Side-chain changes in an antibody Fv modelled against an NlpC/P60 family protein

The target was a bacterial NlpC/P60 family protein, with the sequence: MTAARSGVGGEYKWGSAEFKSWDASGLVAWVYQDQGVQVPRTAPWTVGTRTESPQPGDLVAQDWNPDRNRWEHVGVYVGQGRMVSAVNESTGTREHPVTQTGSDPVYFDILGGQ

The starting Fv, numbered sequentially along each chain, was: VH: EVQLVESGGGLVQPGGSLRLSCAASGFTVSDNQMSWVRQAPGKGLEWVSVIYVEGYTYYADSVKGRFTISRHNSKNTLYLQMNSLRAEDTAVYYCARFLVRSAVWGQGTTVTVSS VL: DIVMTQSPSFLSASVGDRVTITCRASQGIYTFLAWYQQKPGKAPKLLIYAASKLASGVPSRFSGSGSGTEFTLTISSLQPEDFATYYCQQTSNPDAYTFGQGTKLEIK

Folding the sequences together gives this model.
Amino acid sequence: MTAARSGVGGEYKWGSAEFKSWDASGLVAWVYQDQGVQVPRTAPWTVGTRTESPQPGDLVAQDWNPDRNRWEHVGVYVGQGRMVSAVNESTGTREHPVTQTGSDPVYFDILGGQ
Amino acid sequence: EVQLVESGGGLVQPGGSLRLSCAASGFTVSDNQMSWVRQAPGKGLEWVSVIYVEGYTYYADSVKGRFTISRHNSKNTLYLQMNSLRAEDTAVYYCARFLVRSAVWGQGTTVTVSS
Amino acid sequence: DIVMTQSPSFLSASVGDRVTITCRASQGIYTFLAWYQQKPGKAPKLLIYAASKLASGVPSRFSGSGSGTEFTLTISSLQPEDFATYYCQQTSNPDAYTFGQGTKLEIK
Repeated sequence: MTAARSGVGGEYKWGSAEFKSWDASGLVAWVYQDQGVQVPRTAPWTVGTRTESPQPGDLVAQDWNPDRNRWEHVGVYVGQGRMVSAVNESTGTREHPVTQTGSDPVYFDILGGQ
Repeated sequence: EVQLVESGGGLVQPGGSLRLSCAASGFTVSDNQMSWVRQAPGKGLEWVSVIYVEGYTYYADSVKGRFTISRHNSKNTLYLQMNSLRAEDTAVYYCARFLVRSAVWGQGTTVTVSS
Repeated sequence: DIVMTQSPSFLSASVGDRVTITCRASQGIYTFLAWYQQKPGKAPKLLIYAASKLASGVPSRFSGSGSGTEFTLTISSLQPEDFATYYCQQTSNPDAYTFGQGTKLEIK
């Protein structure tokens, strides 16, 4: 959680996962790597367990695209209906309500009790 | 306790069909990616298929078009429907869950394709 | 699919030896590499995840290293219970979690 918030104000950079210079999945990969956990760079949700009861640190997935078999936006849940994500090139990395970037989030427990 | 138990293996003739089952306990199948992996006698492990939480699937080229992975959420069970079976499909079939820090495997079920 | 190539395919060693098994990926997989041990008639057992991290309950004589396309599994002092077949598995491409061909480790 602290690692996710440390990225606030960083720029959006397509294909990057460098601190404060990343795209949506790059931010997520960096945050989990900071916790000693490596997730797939372009599909970080695939190694997680779906949960209906999200906790701070869980992966937030939004905008399912069935043509590409992927979630088009991802971020890190920080509690109270809020997430940190690299939104786009104009907005950058922000802490924001989950509902700002989608109405149908799915949550994945990455760091869980396994 | 997390556990996977395969069943449905047996002897079948070439061109035949067989459905394998994998019963899960200790976790919910539909909340996890689930895989089938096989091992021919005396040979190595070969990944066969995966189904993801969102329901999309992938297959090894050697089984594509003949095998179908599926799940039944209320039974907490994973399936592999195997059609047009060939001698080279003879193997022990494992179901597995691969997470970041762990892997759970069943004990396997044996499929023998022979005339 | 990402092709995983192990070497050697077969290794003969004595108790107490240091052994090294290598695994090469056909394209970069960062550190998304797992190592498994399999004994006859048993399901594989996870030894190493994320190229270098020990799975729960695995003895510290096992270690992994590498990134990109080249990876190694090392057993620092071989024990009688370590005679088995070892597999690498890439976990980088979620479309297919492919395995190496295996390395059979036998007692000399």

All structures and binding outcomes described here came from computational prediction, not from measurement.

The first design, VH L99S, was predicted to diminish binding sharply. Leu99 in CDR-H3 had only grazed target Val47 and Thr49, yet with serine the complex could not be modelled reliably. So little contact hardly explained the loss, although leucine may have supported the loop's shape.

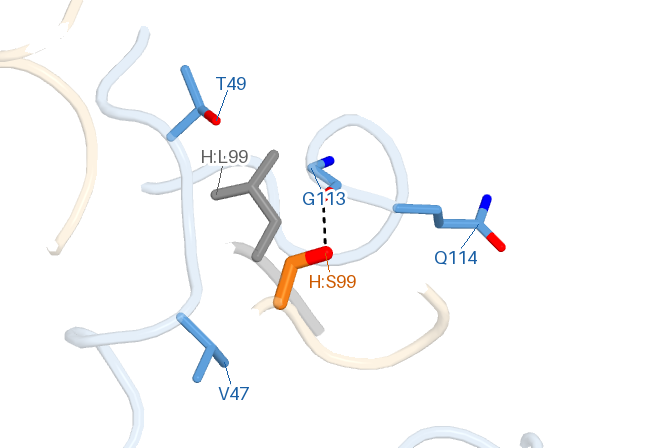
VH L99S near target Val47 and Thr49, with the old side chain gray, the new one orange and target residues blue. Each close-up shows one of several predicted models, with close polar atoms joined by dashes; the text goes by what most predictions agree on, which may be fewer bonds.

VH Y56S + VL F32T + VL P94Q left computed binding about level with the start. Of the target residues their predecessors had packed against, VH Ser56 kept Asn69 but lost Trp64, VL Thr32 kept Gln38 but lost Val39 and Pro40, and VL Gln94 only brushed Thr46. VH Glu54 also lost its hydrogen bond to target Trp71. The thinner interface did not account for the even outcome, and the start remained the running best.

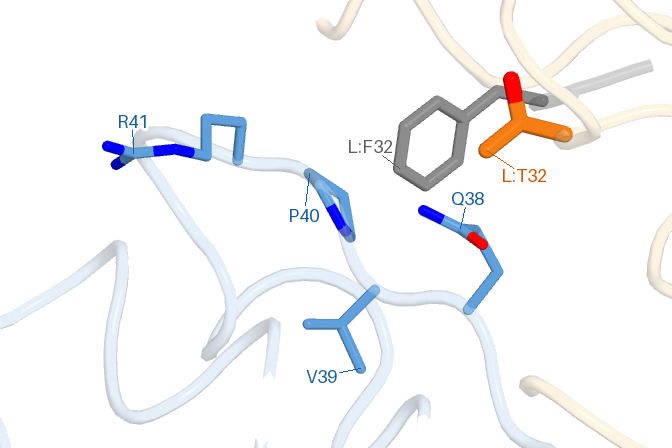
VL F32T beside target Gln38, Val39 and Pro40.

With VH Y56F, computed binding went down steeply. Tyr56 in CDR-H2 had rested against target Trp64 and Asn69, and removing just its hydroxyl left no dependable binding geometry. The starting contacts offered no clear reason.

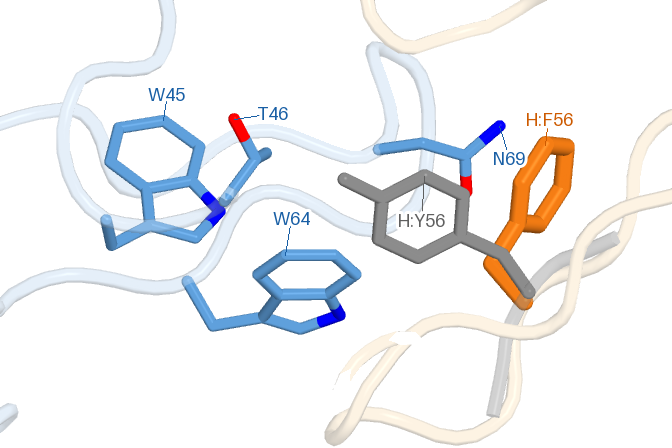
VH Y56F near target Trp45, Trp64 and Asn69.

VH Y56G + VL Y30S + VL F32I was computed to be roughly neutral and was not kept. VH Gly56 barely reached target Asn69, while VL Ile32 held Gln38 and Val39 but not Pro40. The hydrogen bond to target Gln38 passed from VL Thr31 to VL Ser30, and VH Arg101 gained one to the target's Leu111 backbone. These gains may have offset the lost packing.

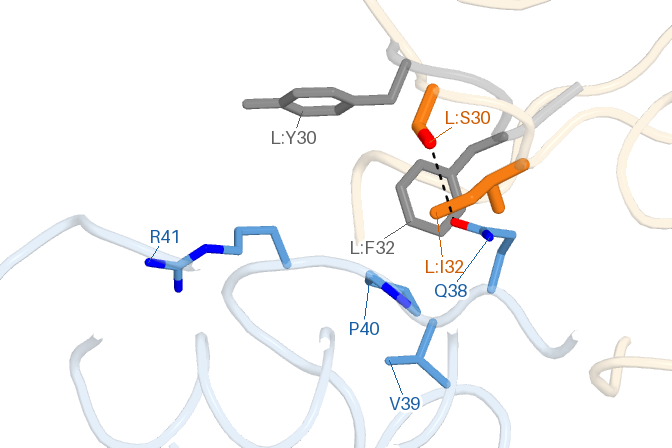
VL F32I and VL Y30S beside target Gln38, Val39 and Pro40.

VL F32R was computed to be strongly unfavorable. Phe32 in CDR-L1 had covered target Gln38, Val39 and Pro40, whereas arginine gave no credible complex. A positive charge probably suited this largely nonpolar patch poorly, particularly with target Arg41 nearby.

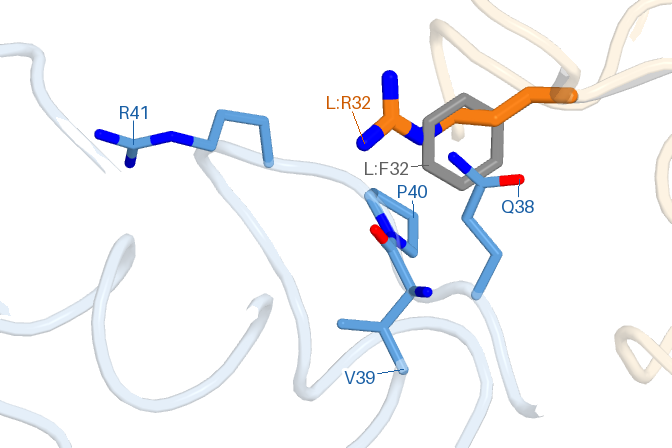
VL F32R, laid onto the earlier design's pose, near target Gln38, Val39, Pro40 and Arg41.

Computed binding also fell far with VH N32R + VH Q33N + VL P94K, which could not be placed confidently on the target. VH Asn32 had hydrogen-bonded to target Thr49, VL Pro94 had packed against Thr46, and VH Gln33 had lightly touched that same threonine. Long, charged side chains may have crowded these contacts, but no change was isolated.

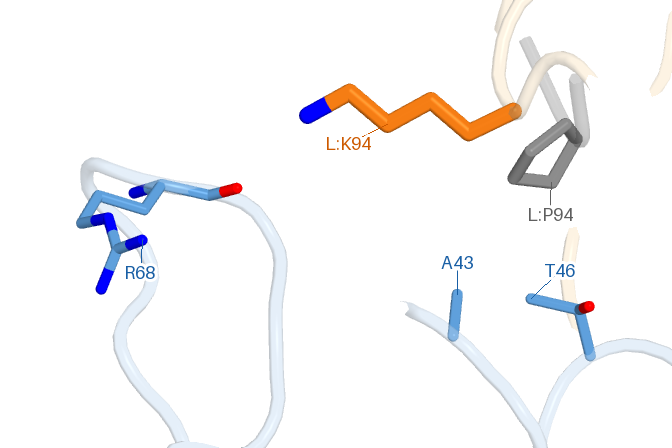
VL P94K, laid onto the earlier design's pose, near target Ala43, Thr46 and Arg68.

VH D31P + VH Y56A + VH Y58F was predicted to diminish binding greatly, and its placement was uncertain. VH Asp31 had shared a backbone hydrogen bond with target Arg50, and proline, which restricts the main chain, may have disturbed it. The design also removed the VH Tyr56 ring and altered VH Tyr58 at the edge of target Asn69, so the cause remained open.

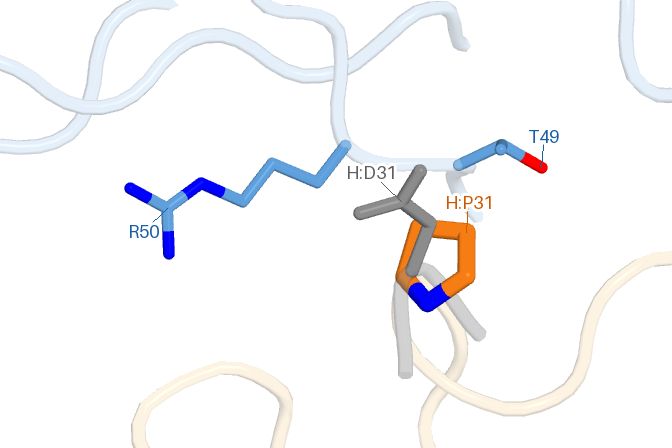
VH D31P beside target Thr49 and Arg50.

VH Y56E was computed to be highly unfavorable. A carboxylate replaced the ring that had lain against target Trp64 and Asn69, and no reliable pose emerged. Charge may have fitted poorly there, although that could not explain why phenylalanine also fared badly while serine and glycine were tolerated in combinations.

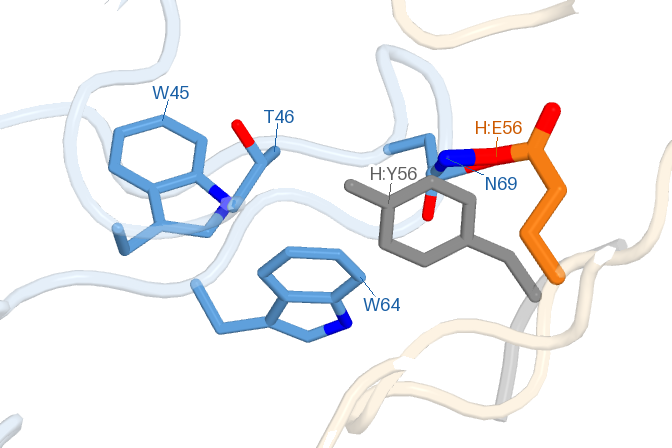
VH Y56E near target Trp45, Trp64 and Asn69.

For VH S102T, computed binding went down, though less drastically. Ser102 in CDR-H3 had made only glancing contact with the target's terminal Gln114, which did not explain why an added methyl group left the complex poorly defined.

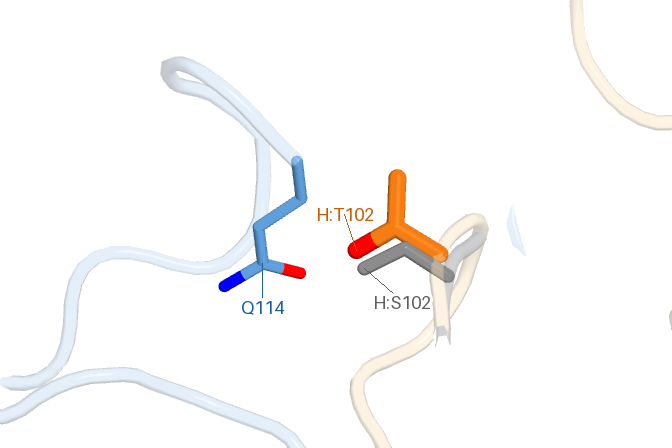
VH S102T near target Gln114.

VH D31F + VL F32M + VL K53S was predicted to boost binding and became the running best. VH Phe31 preserved the backbone hydrogen bond and packing with target Arg50 and extended the packing to Glu52. Flexible, nonpolar VL Met32 covered target Gln38, Val39 and Pro40 as phenylalanine had, and VL Ser53 gave up a faint contact with Gly36. The wider reach of VH Phe31 was a plausible contributor, but was not tested alone.

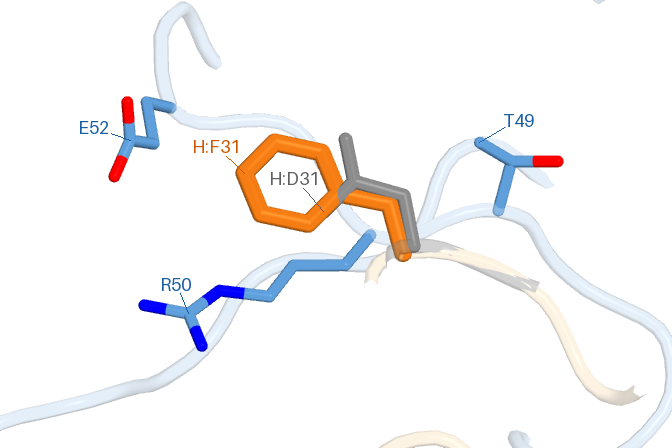
VH D31F beside target Thr49, Arg50 and Glu52.

Adding VH L99F sent computed binding down sharply. Leucine had skimmed target Val47, Gly48, Thr49 and Gln114, whereas phenylalanine packed against Val47, Gly113 and Gln114. VH Val100 and Arg101 also gained backbone hydrogen bonds involving Gln114. These extra contacts centered on the target's probably mobile chain end and may have been worth little.

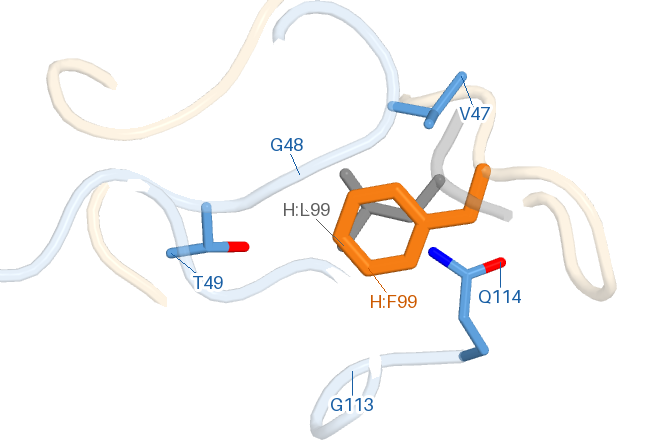
VH L99F among target Val47, Thr49, Gly113 and Gln114.

VH S102T, now made on the running best, was computed to be favorable and was carried forward. Serine had brushed target Gly113 and Gln114, while threonine made no lasting target contact. The contacts did not explain the gain, and the opposite result on the starting design suggested dependence on the surrounding sequence.

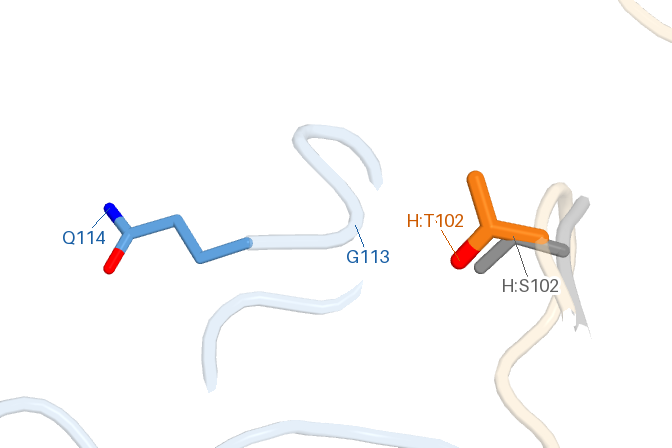
VH S102T near target Gly113 and Gln114.

Computed binding went up with VH V100A + VH T102S + VL N93E, which became the running best. VH Val100 had packed against target Val37 and Val47, and the smaller alanine kept the Val47 packing while adding a backbone hydrogen bond to it. VH Leu99 now packed against target Val47 and Gly48, and VH Arg101 against Val37. The other two changed positions had no persistent target contact before or after. Alanine may have let CDR-H3 settle closer, although its effect was not isolated.

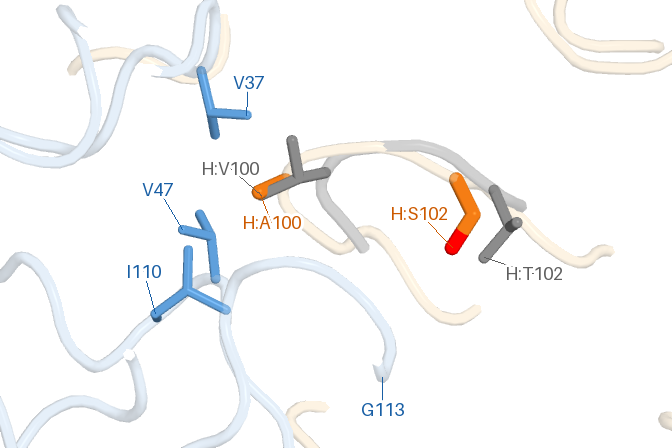
VH V100A and VH T102S near target Val37, Val47, Ile110 and Gly113.

VH L99F + VL Y30W + VL S53D was predicted to diminish binding severely. VH Phe99 left target Val47 and Gly48 for Gly113 and Gln114, and the backbone hydrogen bond of VH Ala100 moved from Val47 to Gln114. VL Trp30 packed against target Arg41, where tyrosine had grazed Gln38, and VL Asp53 had no stable contact. VH Tyr56 lost its Trp64 packing and traded a hydrogen bond to target Trp45, present in the running best, for one to Asn69. Together these shifts suggested a displaced Fv.

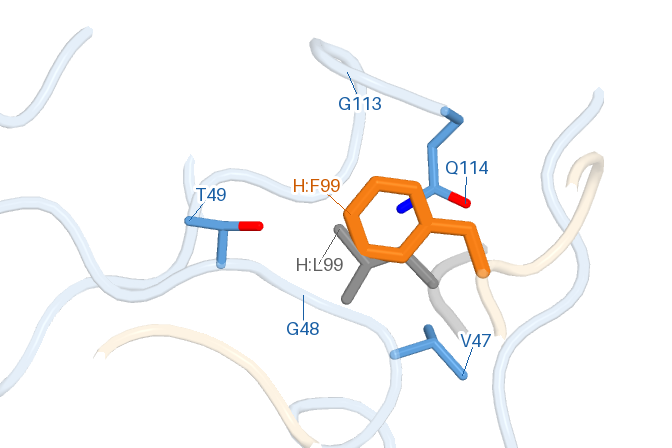
VH L99F near target Val47, Gly48, Gly113 and Gln114.

VH Y52N + VH Y56W + VH A100K was computed to be very unfavorable and yielded no trustworthy pose. It removed the VH Tyr52 ring from target Thr46 and the VH Tyr56 hydroxyl from beside Trp45, and it put a long, charged lysine where alanine had fitted against Val47. Any of these could have contributed.

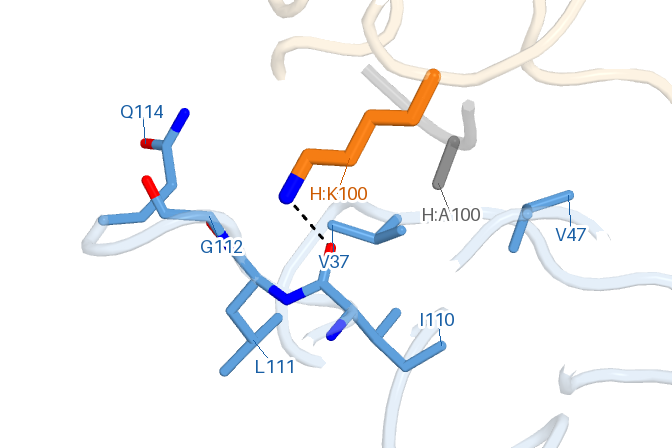
VH A100K near target Val37, Val47 and Ile110.

With VH L99F alone on the running best, computed binding again dropped steeply. Leucine's packing on target Val47 and Gly48 gave way to faint contacts with Val47, Thr49 and Gly113. The hydrogen bonds from VH Ala100 to target Val47 and from VH Tyr56 to Trp45 both disappeared, suggesting that the ring was too bulky for close seating.

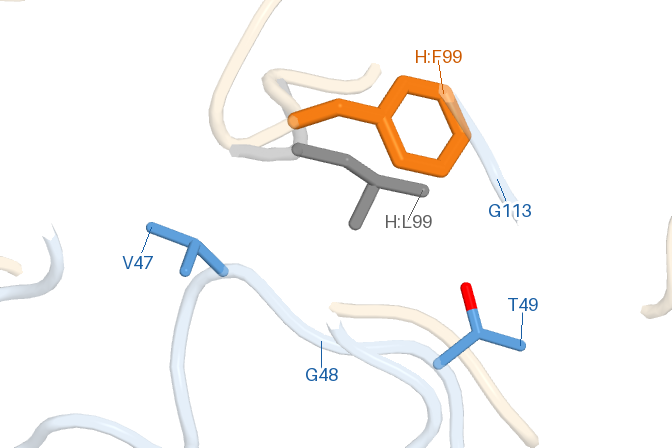
VH L99F near target Val47, Gly48, Thr49 and Gly113.

The best design overall carried VH D31F + VH V100A + VL F32M + VL K53S + VL N93E, with VH Ser102 restored. It was predicted to bind far better than the start, through a confidently modelled interface.

Its sequence was: VH: EVQLVESGGGLVQPGGSLRLSCAASGFTVSFNQMSWVRQAPGKGLEWVSVIYVEGYTYYADSVKGRFTISRHNSKNTLYLQMNSLRAEDTAVYYCARFLARSAVWGQGTTVTVSS VL: DIVMTQSPSFLSASVGDRVTITCRASQGIYTMLAWYQQKPGKAPKLLIYAASSLASGVPSRFSGSGSGTEFTLTISSLQPEDFATYYCQQTSEPDAYTFGQGTKLEIK

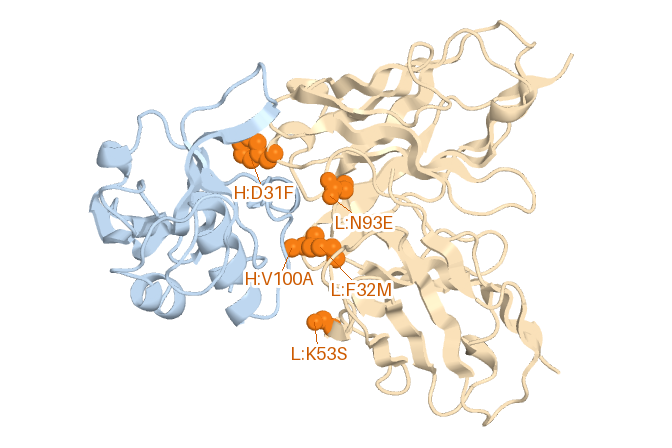
The final complex, with the target pale blue, the binder pale orange and side chains that differ from the start as orange spheres.

Overall, the predictions favored a close fit along target Thr46 to Arg50. Backbone hydrogen bonds joined VH Phe31 to Arg50 and VH Ala100 to Val47, while the polar VH Asn32 and Gln33 bonded to Thr49 and the Thr46 backbone. VH Tyr52, VH Val53 and VL Pro94 supplied packing along this stretch. In CDR-H3, the preferred arrangement was a medium aliphatic side chain at VH 99 beside a small one at VH 100, with VH Arg101 reaching target Val37 and Leu111.

On the flanks, the predictions favored retaining VH Glu54 and Tyr56 against target Trp45, Trp64, Asn69 and Trp71, and an uncharged residue such as methionine at VL 32 over Gln38 to Pro40, with VL Thr31 bonding to Gln38. They disfavored serine or phenylalanine at VH 99, phenylalanine or glutamate at VH 56, and arginine at VL 32. Proline at VH 31 and long cationic side chains at VH 32, VH 100 and VL 94 were suspect only from combined changes, and added contact with the target's chain end came with no predicted benefit.